# Editing a minibinder against C11orf68

A methionine sits at the end of a helix on human C11orf68, also called UPF0696 protein, offering its flexible, oily side chain to a partner. In the starting design, a 92-residue minibinder gathers side chains from two strands and a helix around it. Every structure and binding effect described here is inferred by computation, and none has been measured.

Target sequence: EDGFTAEHLAAEAMAADMDPWLVFDARTTPATELDAWLAKYPPSQVTRYGDPGSPNSEPVGWIAVYGQGYSPNSGDVQGLQAAWEALQTSGRPITPGTLRQLAITHHVLSGKWLMHLAPGFKLDHAWAGIARAVVEGQLQVAKVSPRAKEGGRQVICVYTDDFTDRLGVLEADSAIRAAGIKCLLTYKPDVYTYLGIYRANRWHLCPTLYESRFQLGGSARGSRVLDRANNVELT

Starting binder: SVTIRVEIRKGDRTYTFYWVVDSPEELRRFIELILEWLRYLGVDEVTVEVKADSPEEAREIAEILRELFKELGFKDVTIRVEGDKVEVTGTL

Co-folded model of the target and the binder:
Amino acid sequence: EDGFTAEHLAAEAMAADMDPWLVFDARTTPATELDAWLAKYPPSQVTRYGDPGSPNSEPVGWIAVYGQGYSPNSGDVQGLQAAWEALQTSGRPITPGTLRQLAITHHVLSGKWLMHLAPGFKLDHAWAGIARAVVEGQLQVAKVSPRAKEGGRQVICVYTDDFTDRLGVLEADSAIRAAGIKCLLTYKPDVYTYLGIYRANRWHLCPTLYESRFQLGGSARGSRVLDRANNVELT
Amino acid sequence: SVTIRVEIRKGDRTYTFYWVVDSPEELRRFIELILEWLRYLGVDEVTVEVKADSPEEAREIAEILRELFKELGFKDVTIRVEGDKVEVTGTL
């Protein structure tokens, strides 16, 4: 109950990554099967540990949907990690620009929009909308946490290929909004996850690069997106 | 700060995770949490590598890790300390 919370959440995420996942893979499964799969495995009812009465009998770490065009590309993570260790011993300053350059040099460019929702119909409806957007090709890959404990929020992660491609990140935000999502979104590059940087730290590195807030604009649902690093509105 | 690398073997799969903590107190709590989860998950082998700020700190951290691995039931615990780096491996 102190400054340890971010590390605790990171450890729980590690454990979830290592348990089995429930996956709808559009590369090998017809799109017409999606609605049945969503009905069988609503994230508010899929339990983290396979509780009695849930649709799963064994632990589930994540529920995921892979789009037709999904191609895993984690980049040179080993080289990134080695360069990070060398940088820390070099005496050179560590800044957000340093992390960006490491990510570019080692091609660790993926990132994700995150949303947090309480268990229930709103979560299941939001997930279904995101999953359909992935299968229809507007998004590439998404995952949602299962129900771990009563009253706890669950997270939906919507991945993008390149956090340095601002247009691509904003297009993913738009696709999320087109699916009817109105809650706060935060965007985090995966480079911070691979380096174990989950919270404020002595280098003042902020894993949250962008925030997106729903905003009606013009003729369609839109959002206001803030660049957290530069305190600049992008939209 | 202290960088922690955790390498985990479970079946045919290997996982590598990195964390940064601000102090040895946070290190002890975090590693205890991680090892408890890994024991629950039934992994085969865990290697924890820590880069300390000095060789003296590394030796102190090595003893912390040795105690945690044994307390949490890991077997065949091996420890290497080279300069400011500590590597502890254990199996379940």

That methionine is the target's M18, and the binder meets it with I8, Y15, F17, L38 and L41. The binder's first helix runs along the target's E7, H8, A11, M14 and A15, while its second strand reaches over to the target's Q81, L195 and W203. Each step below makes substitutions in the baseline, meaning the best design so far, and is compared with it.

## Step 1: T3L and T16R

The binder's T3, on the first strand, grazes target Q88, and its T16, on the second, grazes target Q81. Checked in silico, the pair looks like a wash.

L3 rests more fully against target Q88, while R16 only brushes target Q78 and Q81. Binder R5 gains a salt bridge to target E85, but binder S1 loses its hydrogen bond to target R202. Gains and losses may cancel, and the baseline stays.

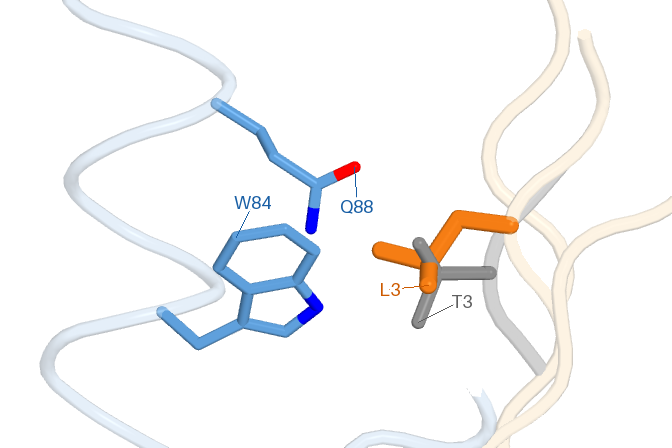
T3L beside target W84 and Q88, with the old side chain in gray, the new one in orange and target residues in blue. Throughout, dashed lines are the polar contacts of just the one model drawn; the description keeps to bonds found in a majority of the models.

## Step 2: D22E and E26K

The binder's D22 lies in a loop with no stable target contact. Its E26, on the first helix, holds a negative charge close to another, target E7. Should the binder carry both substitutions, its predicted affinity will rise sharply.

K26 forms a salt bridge with target E7, and E22 just reaches target A200. Turning repulsion into attraction is the likeliest explanation, although neither substitution is tested alone. Both enter the baseline.

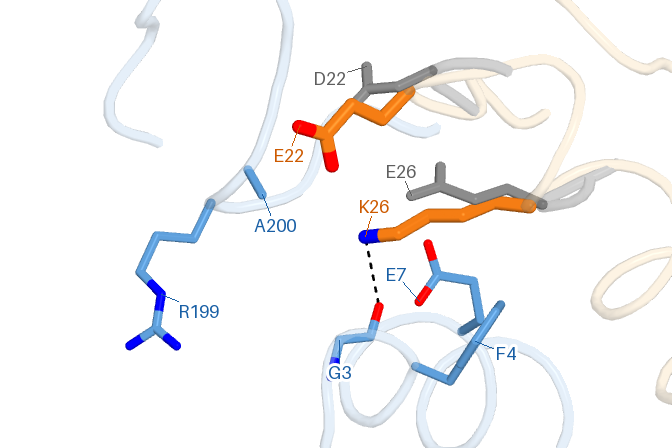
E26K and D22E with target G3, F4, E7, R199 and A200.

## Step 3: T16Y

In this baseline, T16 on the binder's second strand has no lasting contact with the target. It seems from the modelling that the T16Y variant binds more strongly than the baseline.

The tyrosine only skims target Q78. Elsewhere, binder W37 picks up target M14 and binder W19 lets go of target Y198. These contacts do not clearly explain the gain, but Y16 is carried forward.

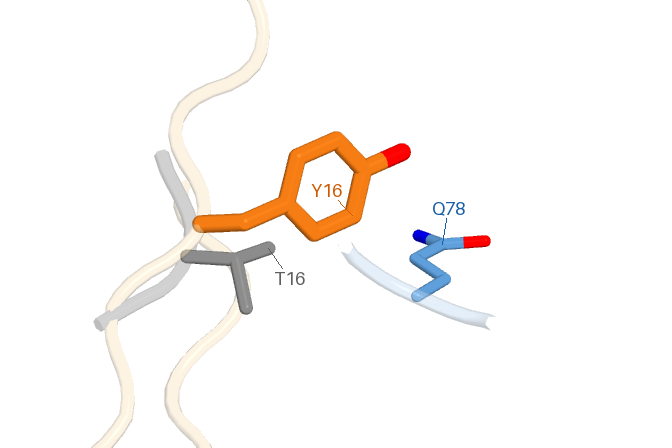
T16Y beside target Q78.

## Step 4: T3I and V20I

Binder T3 lightly touches target E85, and binder V20, on the second strand, lightly touches target L195 and G196. Checked in silico, the two isoleucines look like a downgrade.

I3 settles against target E85, while I20 makes only glancing contact with target W84, L195 and W203. An oily group may be a poor neighbor for glutamate, or the extra bulk may fit badly at position 20. Neither is kept.

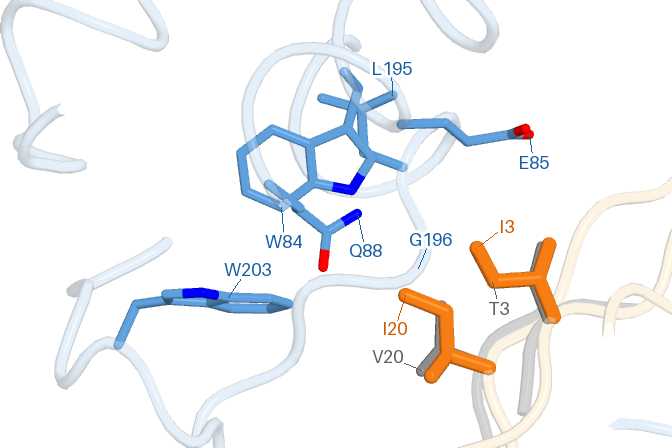
V20I and T3I with target W84, E85, Q88, L195, G196 and W203.

## Step 5: V48I and K51R

Both positions lie on the binder's third strand, where V48 has no regular target contact and K51 brushes target E85 and T89. Should the binder carry this pair, its affinity is expected to hold steady.

R51 lies against target E85 and forms a salt bridge with it. Surface charges already interact well with water, which may be why pairing them adds so little here. The baseline is unchanged.

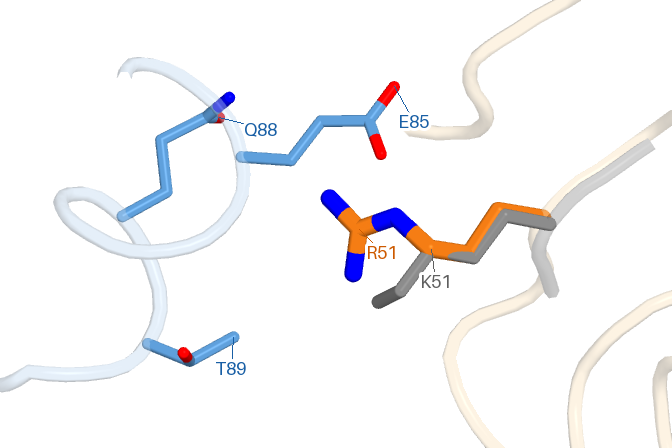
K51R beside target E85, Q88 and T89.

## Step 6: K10R, E36R and I61F

The binder's K10 is on the first strand, E36 on the first helix and I61 on the second helix, and none consistently touches the target. It seems that the modelled variant binds slightly more strongly than the baseline.

R10 donates a hydrogen bond to the backbone of target M18, while R36 and F61 stay out of contact. Arginine's longer reach is a plausible contributor, but its effect cannot be separated from the others. All three are kept.

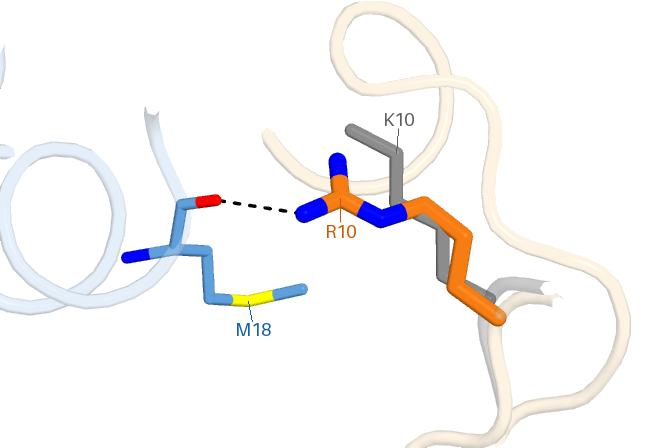
K10R beside target M18.

## Step 7: I34W

I34, on the binder's first helix, nestles against target A11 and M14. Checked in silico, I34W looks like a severe downgrade.

The variant yields no reliable bound arrangement, so there are no new contacts to read. Tryptophan is probably too large for a spot where two helices meet closely. I34 stays.

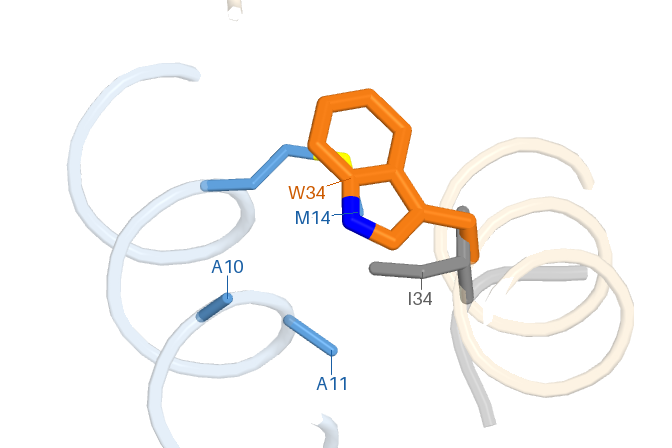
I34W with target A10, A11 and M14.

## Step 8: V20T, E22D and K51R

Binder V20 rests on target G196, while binder E22 and K51 graze target A200 and E85, respectively. Should the binder carry all three substitutions, its computed affinity will stay about level.

T20 hydrogen-bonds to target W84 and the backbone of L195, and its own backbone pairs with that of target G196. D22 engages target N201 and R202, and R51 leans on target E85. The contacts do not explain why this richer interface fares no better. The set is left behind.

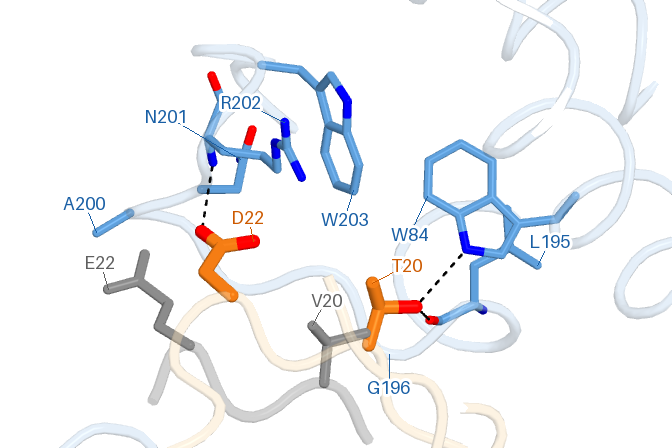
V20T and E22D with target W84, L195, G196 and A200 through W203.

## Step 9: V48I

V48, on the binder's third strand, still has no steady partner on the target. It seems from the prediction that the V48I variant binds about as strongly as the baseline.

I48 also stays out of contact, so this conservative change probably has little to act on. V48 remains.

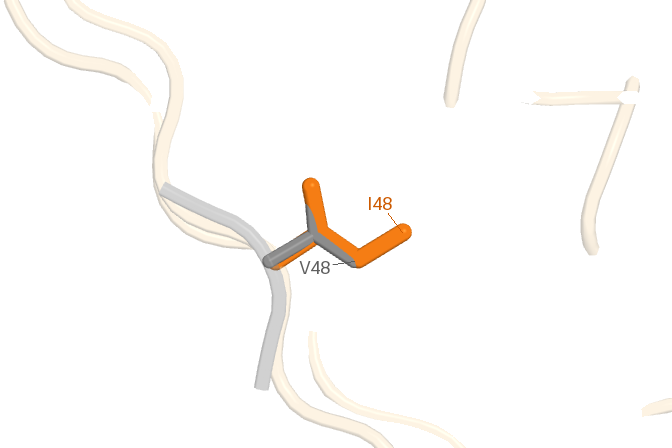
V48I, with no target residue near enough to draw.

## Step 10: Y15W and G42K

Y15, on the binder's second strand, lies against target M18, while its loop residue G42 makes no stable contact. Checked in silico, the pair looks like a draw.

W15 covers the same methionine and K42 finds no partner. The tyrosine ring may already supply all the surface that is useful here. Neither substitution is adopted.

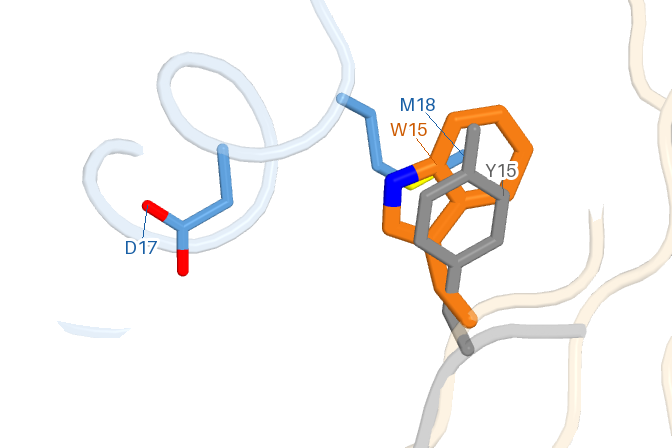
Y15W beside target D17 and M18.

## Step 11: V20T, K26R and V50I

Binder V20 sits against target G196, and binder K26 now only brushes target E7. V50, on the binder's third strand, is out of contact. Should the binder carry these substitutions, its predicted affinity will rise.

T20 again hydrogen-bonds to target W84 and the backbones of L195 and G196, and tucks against target W84 and W203. R26 forms a salt bridge with target E7, lies across target G3 and F4, and hydrogen-bonds to the G3 backbone. I50 has no steady target contact.

Threonine is about valine's size but adds a hydroxyl, which appears to suit this partly polar spot. Since T20 also appeared in the neutral step 8, the gain may depend on its companions. All three join the baseline.

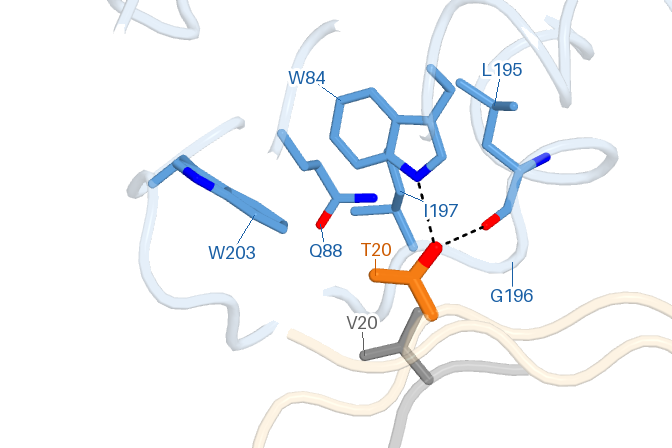
V20T among target W84, Q88, L195, G196, I197 and W203.

## Step 12: Y15H, R29Y and L41H

Binder Y15 touches target M18. On the binder's first helix, R29 lies on target F4, and L41 on target A15 and M18. It seems that this variant, as modelled, binds about as strongly as the baseline.

H15 keeps its contact with target M18. Y29 spreads over target F4, E7 and H8 and hydrogen-bonds to H8, but H41 loses hold of the target. A gain at one end of the helix may offset a loss at the other, and the baseline stands.

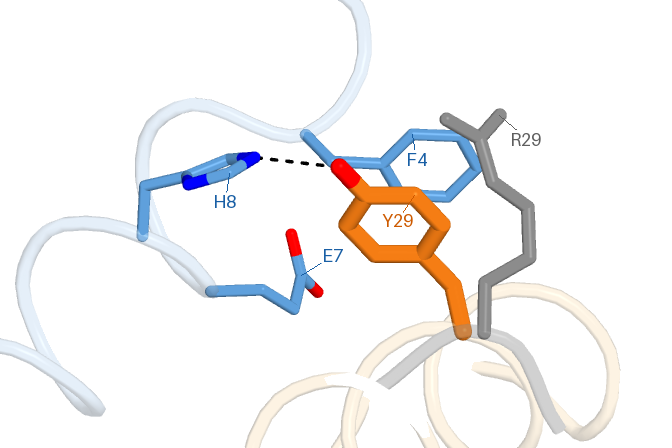
R29Y beside target F4, E7 and H8.

## Step 13: T20V, S23D and V48I

Binder T20 holds its hydrogen bonds to target W84, L195 and G196, while the binder's loop residue S23 and strand residue V48 make no lasting contact. Checked in silico, the trio looks like a downgrade.

V20 merely rests on target G196, and binder Y18 loses target W84 and E85. D23 and I48 remain out of contact. Because V48I alone was neutral earlier, the lost threonine bonds are the likeliest cause, though S23D could contribute. The baseline is retained.

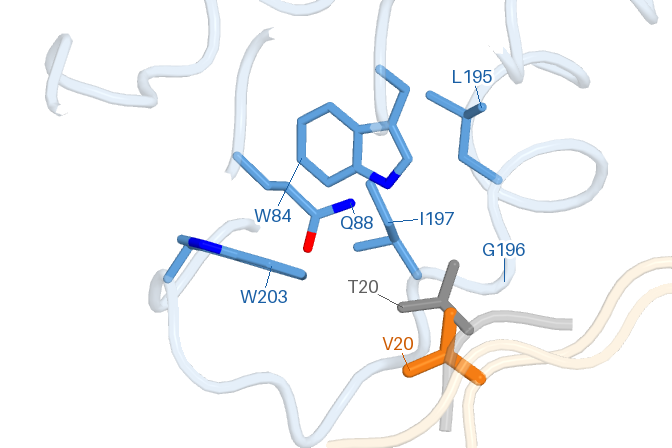
T20V among target W84, Q88, L195, G196, I197 and W203.

## Step 14: S1Y and R29M

S1, at the binder's N-terminus, hydrogen-bonds to target R202 and touches W203 beside it. Binder R29 lies on target F4. Should the binder carry this pair, its affinity is predicted to fall.

Y1 covers target N201, R202 and W203, and M29 touches target F4 and E7. However, binder Y18 no longer leans on target W84, and binder T20 loses its hydrogen bond there. The tyrosine may nudge the neighboring strand, or removing a positive charge near target E7 may be costly. Neither substitution is kept.

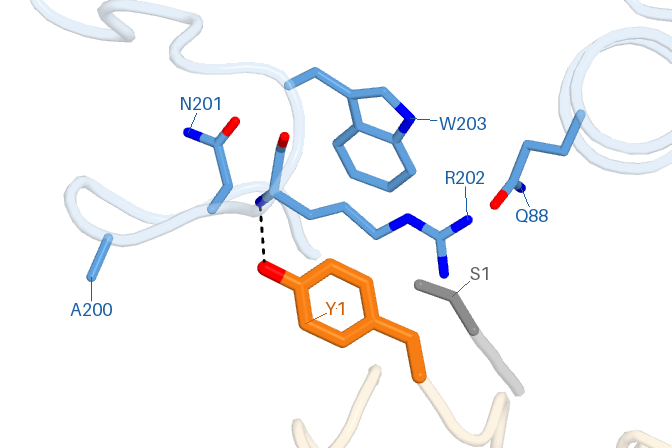
S1Y with target Q88 and A200 through W203.

## The resulting design

The best design is the baseline set in step 11, predicted to bind far better than the start. Relative to that start, it carries K10R, T16Y, V20T, D22E, E26R, E36R, V50I and I61F.

Final binder: SVTIRVEIRRGDRTYYFYWTVESPERLRRFIELILRWLRYLGVDEVTVEIKADSPEEAREFAEILRELFKELGFKDVTIRVEGDKVEVTGTL

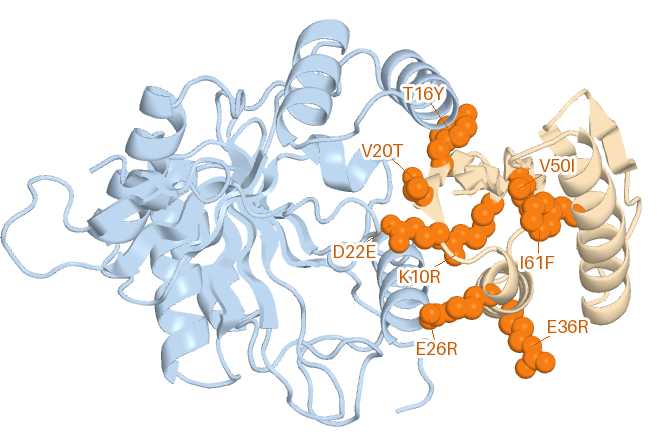
The final complex, with the target in pale blue, the binder in pale orange and side chains that differ from the start as orange spheres.

## What this target wants

The predictions favor a close-fitting hydrophobic face over the target's A10, A11, M14, A15 and M18. The binder supplies it through I8, Y15, F17 and W19 on its strands and F30, L33, I34, W37, L38 and L41 on its first helix. Position 15 appears to accept several aromatic rings, whereas position 34 strongly prefers isoleucine to tryptophan.

Around that face, the favored designs place a positive side chain at binder position 26, opposite target E7, and a small hydrogen-bonding threonine at position 20, beside target W84 and L195. Both preferences are inferred from combined substitutions. Tyrosine at binder position 16 helps on its own, for unclear reasons, and arginine at position 10 may add a little.

The predictions argue against a negative charge at position 26, a bulky ring at position 34, and changes that cost T20 its hydrogen bonds. They also give little reason to pursue extra surface contacts for their own sake, since variants that add them at binder positions 1, 3, 29 and 51 bring no predicted gain.